Substitutions in a nanobody against a DUF2218 domain protein

The surface this nanobody covers on its target, a DUF2218 domain-containing protein from Actinomycetaceae, is formed by two helices, a short strand and the loops beside them. It mixes hydrophobic side chains with histidines, arginines and acidic residues. All structures and outcomes here are computational predictions, not experimental measurements.

Target sequence: MESVATVTTSRAARYGKQLAAHMGRRISASWDGESGSLEFSDSCAVGLHASDEALTMSLKCPSDEIGHFESVIGRHLARFGAREALTVCWIRDDGSEGTTQGPFTPESKPAG

Starting nanobody: EVQLVESGGGLVQAGGSLRLSCVASGITIEDAMMAWYRQPPGNERDWVATIFEDYEGYADSVKGRFTVSRDNAKNTLYLQMNSLEPEDTATYYCWDYLRRIWGQGTLVTVSS

Structure prediction before any mutation:
């Protein structure tokens, strides 16, 4: 199954880099300045692509896992973009509704 | 040197409960992204649950019945399985997303 989120922002490359760097401490991740990937398993990965206007995230995942990974990816991006009130809405290729993450309220800097 | 060792499997009656353990060595699970998978006899490995940061995700077939958790002091991942059904019969594996390694598995058999 495939799910796609297109997040409108002029900071797409910045967020893509940030997402790959943050997740890359815990999963296989790559970023080349414009495109990248997060690889969760042999059957579950997301492709990242930044344009001047949007970050596009293309998730390929088994149907029983896909909502879970939409949430993992979308929550991190929405948190990084809290000052822009980013909302991440996923659209699935089988016609089922995807999940939505954010917007989050900007926080004061937490300890740690 | 990284190892994941599952235990706690066995024969249980339908409606019963069981807690599985996955003891990790060579890694610290506190900040790791970890999962439980299961392989029913003669079938492919299916996703069960994932834990990462403050997030827990579950397959639809186990939602409300299974709970993933960890004990950082014991470096151990748990799967609490309640209201077990014969369809939950499988070998259960833990998975480390960064190192992409499996444990050896623990067999759960749920009888009618």
């Amino acid at each position: 199954m495939e799910s796609v989120a297109t997040v409108t922002t002029s900071r797409a490359a910045r967020y893509g880099k940030q997402l790959a760097a943050h997740m890359g401490r815990r999963i296989s991740a790559s970023w080349d300045g414009e495109s990248g990937s997060l690889e969760f398993s042999d059957s579950c990965a997301v492709g990242l692509h930044a344009s001047d206007e949007a970050l596009t995230m293309s998730l390929k995942c088994p149907s029983d896992e896909i909502g879970h990974f939409e949430s993992v990816i979308g929550r991190h991006l929405a948190r990084f973009g809290a000052r822009e009130a980013l909302t991440v809405c996923w659209i699935r290729d089988d016609g089922s509704e995807g999940t939505t993450q954010g917007p989050f309220t900007p926080e004061s800097k937490p300890a740690g | 040197e990284v190892q994941l060792v599952e235990s706690g499997g066995g024969l249980v009656q339908a409606g019963g409960s069981l807690r599985l353990s996955c003891v990790a060595s060579g890694i610290t699970i506190e900040d790791a992204m970890m999962a439980w998978y299961r392989q029913p006899p003669g079938n492919e490995r299916d996703w069960v649950a994932t834990i990462f940061e403050d997030y827990e995700g579950y397959a639809d077939s186990v939602k409300g019945r299974f709970t993933v958790s960890r004990d950082n002091a014991k470096n151990t991942l748990y799967l609490q399985m309640n209201s077990l059904e014969p369809e939950d019969t499988a070998t259960y594996y833990c998975w480390d997303y960064l190192r992409r390694i499996w444990g050896q598995g623990t067999l759960v058999t749920v009888s009618s």

Numbering runs sequentially along each chain and follows no antibody scheme. In the starting model, the binder's CDR2 lies against the target helix carrying H68, V72 and H76, while CDR3 covers target R26, I27 and the stretch from F40 to D42. Each mutant is made from, and compared with, the baseline, meaning the best design so far.

1. D54E, in CDR2, is favored by the calculation and becomes the baseline. The aspartate forms salt bridges with target R75 and R79, whereas the longer glutamate finds no lasting partner. Binder Y55 now leans against target R75, which may help, but the contacts do not clearly explain the gain.

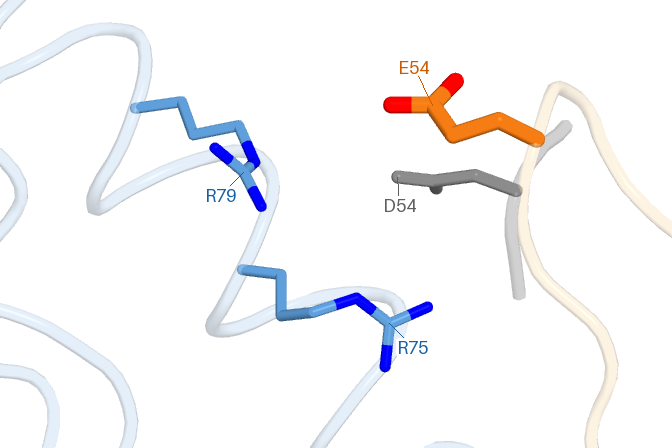
D54E beside target R75 and R79, with the old side chain in gray, the new one in orange and target residues in blue. Each close-up shows one of several predicted models, with close polar atoms joined by dashes; the description keeps to bonds found in a majority of the models.

2. G57E, also in CDR2, is disfavored. Glycine only grazes target H68, while glutamate rests against it, hydrogen bonds to it and forms a salt bridge with target R75. Binder T50 gains a hydrogen bond to that histidine too. These additions cannot explain a setback, so the cost may lie in losing glycine's small size or backbone freedom.

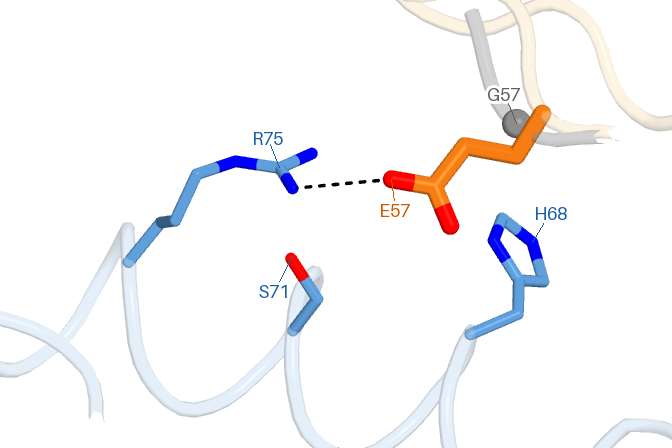
G57E with target H68, S71 and R75.

3. The calculation strongly disfavors Y97N in CDR3. The tyrosine ring sits in a hydrophobic patch made of target I27, F40 and F69, and with asparagine the binder can no longer be placed reliably. A short, polar amide is probably a poor cover for those side chains.

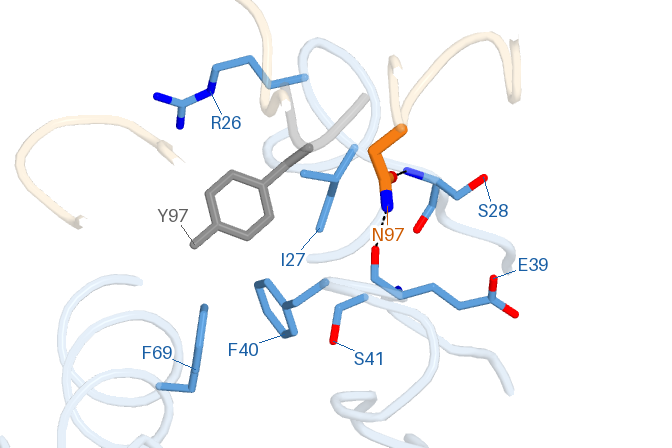
Y97N among target R26, I27, S28, E39, F40, S41 and F69.

4. F52V + Y97M is strongly disfavored. In the baseline, binder F52 in CDR2 lies against target M23, R26, V72 and H76, and binder Y97 covers the hydrophobic patch. Both replacements are nonpolar but lack a ring, and no dependable complex emerges. The blame cannot be divided between them.

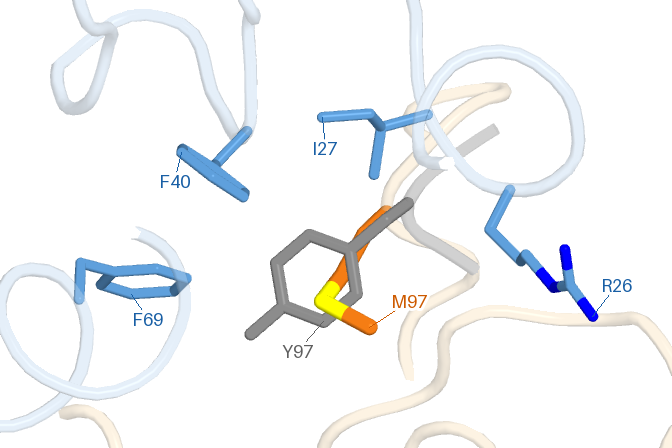
Y97M near target R26, I27, F40 and F69, with the mutant laid onto the earlier design's pose.

5. G57P is disfavored by the calculation. Proline makes fuller contact with target H68 than glycine does, but binder E53 loses its hydrogen bond to target H22, and binder Y55 comes away from target R75. Two very different replacements now fare worse here, suggesting that CDR2 sits best with glycine at this position.

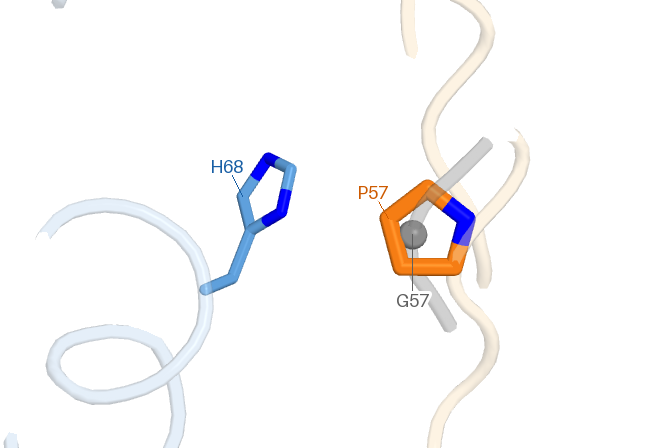
G57P next to target H68.

6. D31P, in CDR1, makes no real difference, and the baseline stays. The aspartate's backbone hydrogen bonds to target R26, whereas proline only brushes target R25 and R26. Binder M33 picks up a backbone hydrogen bond to that same R26, and binder E53 settles against it, which may offset the loss.

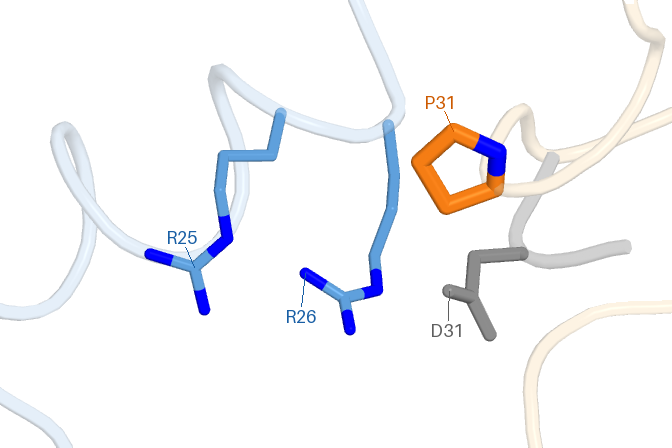
D31P with target R25 and R26.

7. Y97F comes out disfavored. Phenylalanine covers target I27, F40 and F69 just as tyrosine does, and binder L98 even gains contact with target R25. The missing hydroxyl evidently matters to the prediction, although no hydrogen bond from it to the target shows up to explain why.

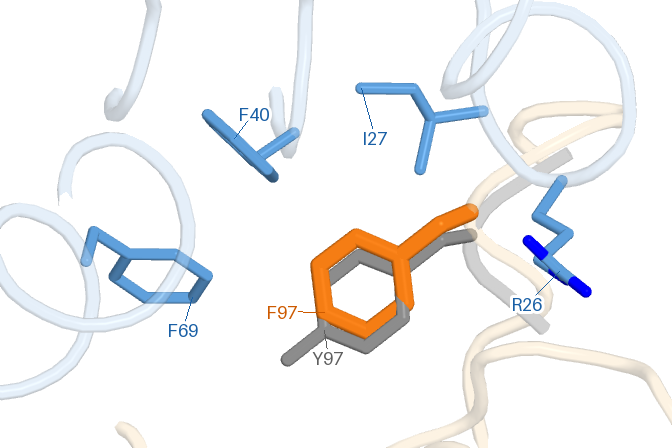
Y97F against target R26, I27, F40 and F69.

8. Y97D + R100K, both in CDR3, is heavily disfavored. Baseline R100 rests on target S41 and forms a salt bridge with target D42. Lysine keeps that positive charge, while aspartate puts a negative one where the tyrosine meets the hydrophobic patch. The modelled placement becomes unreliable, and this mutant alone cannot say which substitution is responsible.

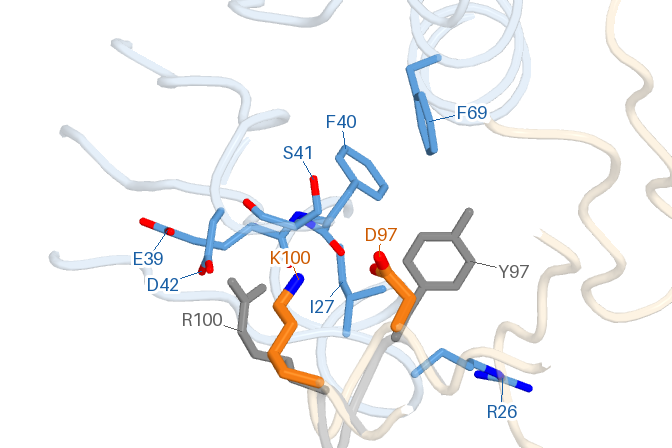
Y97D + R100K laid onto the earlier design's pose, with target R26, I27, E39, F40, S41, D42 and F69.

9. The calculation disfavors E53Y in CDR2. Glutamate hydrogen bonds to target H22 and H76, whereas tyrosine lies along target R26 and hydrogen bonds there instead. A carboxylate engaging the histidines appears to be worth more than a ring on the arginine.

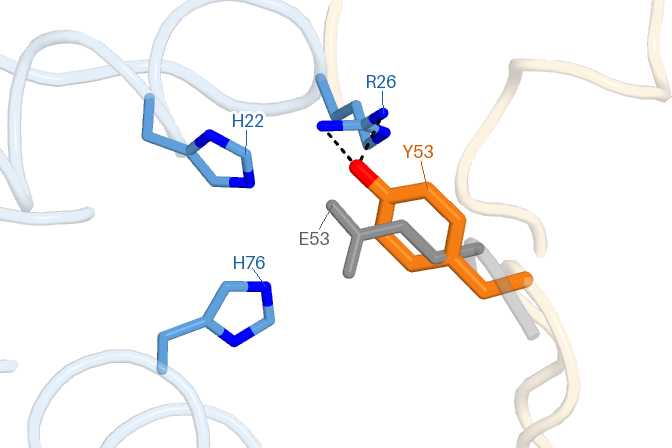
E53Y with target H22, R26 and H76.

10. Y97D on its own is strongly disfavored. With the ring gone from target I27, F40 and F69, there is again no trustworthy model of the complex, probably because burying a carboxylate there is costly. This substitution is enough to account for mutant 8, leaving the effect of R100K unknown.

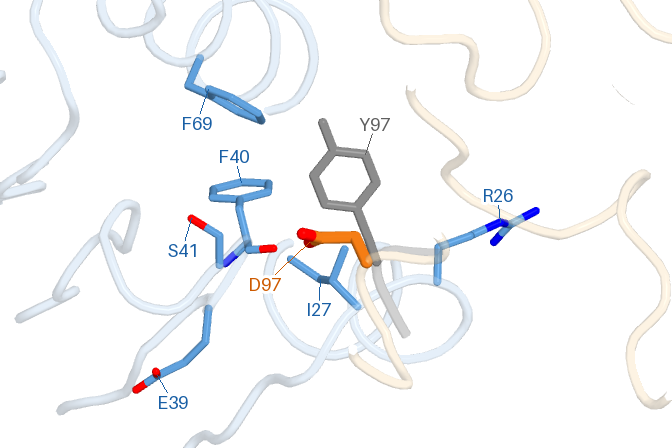
Y97D laid onto the earlier design's pose, near target R26, I27, E39, F40, S41 and F69.

11. F52P is favored and becomes the new baseline. Proline keeps none of phenylalanine's steady contacts with target M23, R26, V72 and H76. Binder E53 also loses its hydrogen bonds to the histidines, and binder M33 leaves target F69. In exchange, binder Y55 meets target R26, the backbone of binder E54 bonds to target R75, and framework Y37 presses against target E65. Proline seems to reshape CDR2 so that its neighbors take over the work.

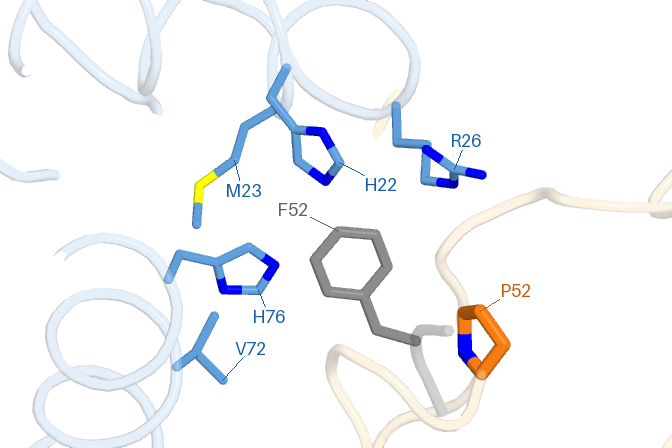
F52P with target H22, M23, R26, V72 and H76.

12. T50R + E54S, both in CDR2, is strongly disfavored by the calculation. In the current baseline, T50 only skims target H68, but E54 has taken over the hydrogen bonds to target H22 and H76. The mutant has no reliable placement. Serine may be too short to reach the histidines, or arginine too bulky for its spot, and neither is tested alone.

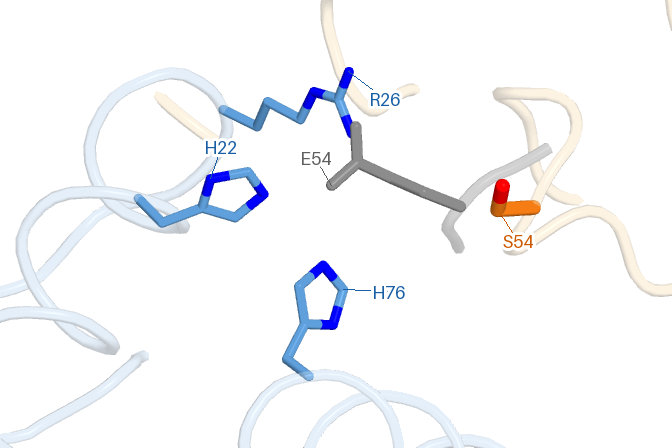
E54S near target H22, R26 and H76.

13. M34L, in CDR1, is neither favored nor disfavored, so it is not kept. Neither methionine nor leucine makes lasting contact with the target. This position usually points into a nanobody's core, where one medium-sized hydrophobic residue can often replace another.

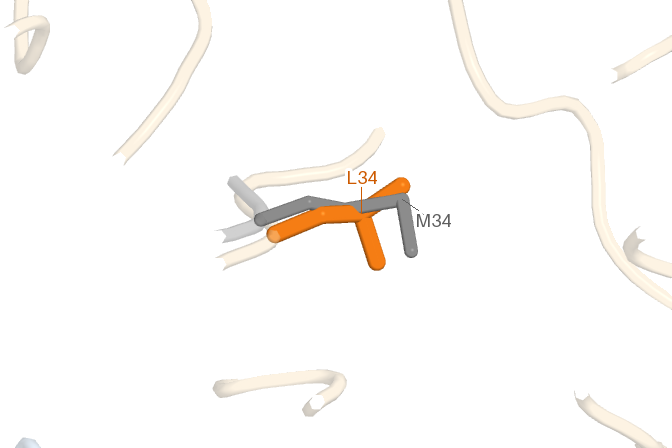
M34L, with no target residue close enough to be drawn.

14. The calculation heavily disfavors Y97W. Tryptophan offers a larger aromatic surface than the tyrosine covering target I27, F40 and F69, yet the binder cannot be positioned with any certainty. Together with the other replacements here, this suggests that the site selects for tyrosine's particular shape and polar tip, beyond simple hydrophobicity.

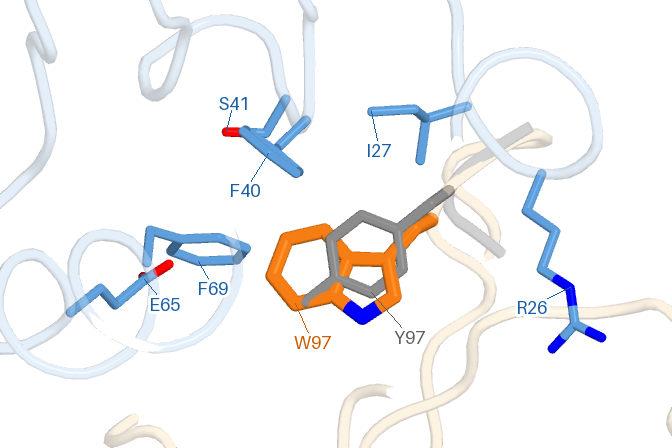
Y97W among target R26, I27, F40, S41, E65 and F69.

15. M34L + E56L is favored, and both substitutions enter the baseline. Binder position 34 stays clear of the target, and position 56 in CDR2 only grazes target H68 with either side chain. Since M34L alone is neutral, the gain probably comes from E56L or from the combination. The contacts do not explain it, though removing a charge could alter how the loop sits.

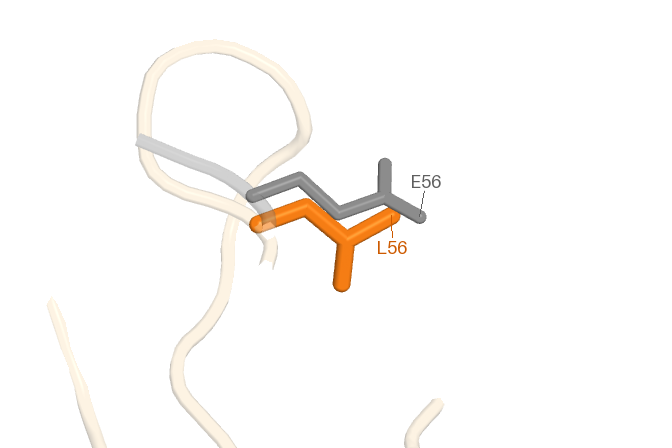
E56L, with no target residue near enough to be shown.

16. G57E, made on this newer baseline, is strongly disfavored. Glycine still just brushes target H68, but this time glutamate leaves no credible model of the complex. The penalty is larger than in mutant 2, perhaps because the altered CDR2 depends even more on glycine.

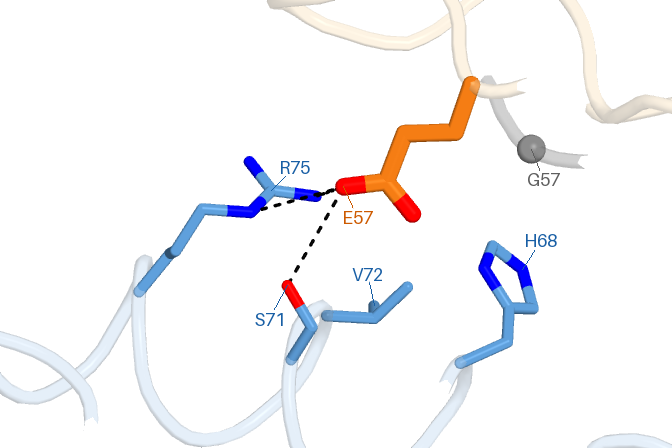
G57E with target H68, S71, V72 and R75.

17. L56I + L98D is heavily disfavored. Binder L56 has only marginal contact with target H68, whereas L98 in CDR3 lies against target R26 and I27 and shares a backbone hydrogen bond with that arginine. The mutant's placement is too uncertain to interpret. Trading the leucine's nonpolar surface for a charge is the likelier cause, but the substitutions are not separated.

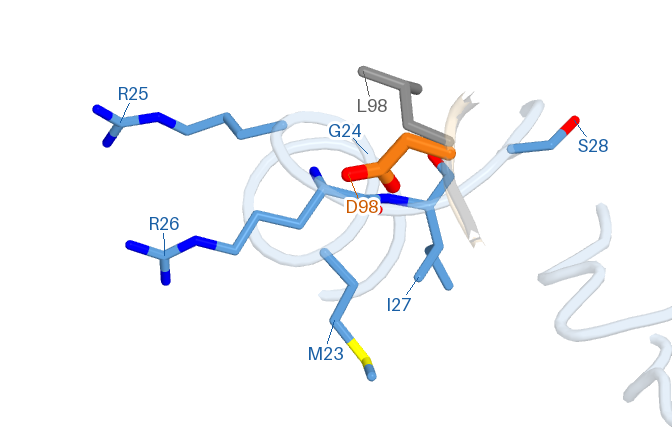
L98D laid onto the earlier design's pose, beside target M23, G24, R25, R26, I27 and S28.

18. A32Y, in CDR1, is disfavored by the calculation. Alanine lightly touches target R26, and the much larger tyrosine finds no steady contact at all. The ring may be awkward to fit within the loop, though the contacts say little about the cause.

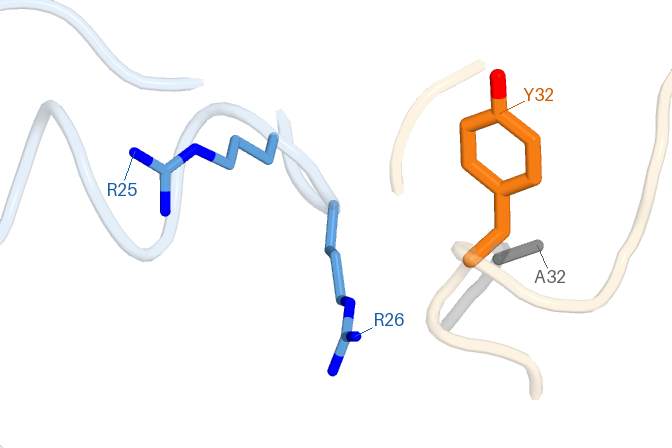
A32Y near target R25 and R26.

19. W95E, at the base of CDR3, is strongly disfavored. Tryptophan rests on target S41 and hydrogen bonds to the backbone of target F40. With glutamate, the binder adopts a different pose in which this residue merely skims target H68. Glutamate offers neither the broad ring nor its NH donor, so tryptophan likely helps fix the binder's orientation.

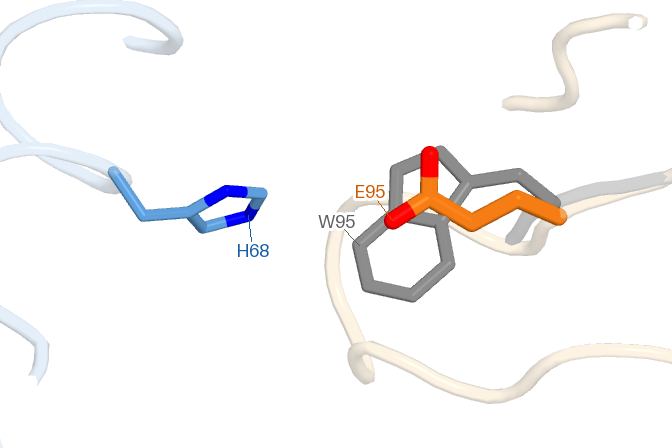
W95E near target H68, with the old binder laid onto the new pose.

The best design overall is mutant 15, which carries M34L + F52P + D54E + E56L. The calculation strongly favors it over the starting nanobody and models its interface with confidence.

Final nanobody: EVQLVESGGGLVQAGGSLRLSCVASGITIEDAMLAWYRQPPGNERDWVATIPEEYLGYADSVKGRFTVSRDNAKNTLYLQMNSLEPEDTATYYCWDYLRRIWGQGTLVTVSS

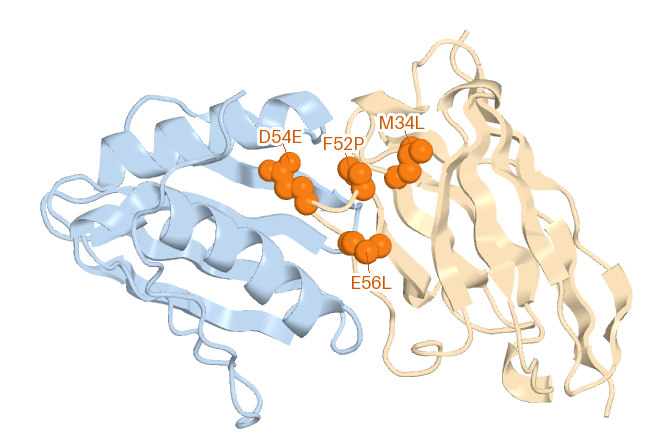
The whole final complex, with the target in pale blue, the binder in pale orange and the side chains that differ from the start as orange spheres.

For this target, the predictions favor a CDR3 with tyrosine at 97 over target I27, F40 and F69, and tryptophan at 95 beside the target's strand. Binder L98 adds nonpolar contact with target R26 and I27, and binder R100 pairs with target D42, though neither is tested alone. Binder M33, Y37 and W47, left unchanged throughout, cover target F40, E65 and H68, respectively.

In CDR2, the predictions favor a carboxylate that reaches target H22 and H76. In the final model that is binder E54, which also forms a salt bridge with target R26, while binder Y55 covers target M23, V72 and H76. Proline at 52, leucine at 56 and glycine at 57 appear to support this arrangement with little contact of their own.

The changes to avoid, on these predictions, are replacing binder Y97 even with another aromatic, putting an acid at 95, adding bulk at 32 and giving up G57, however attractive the new contacts look.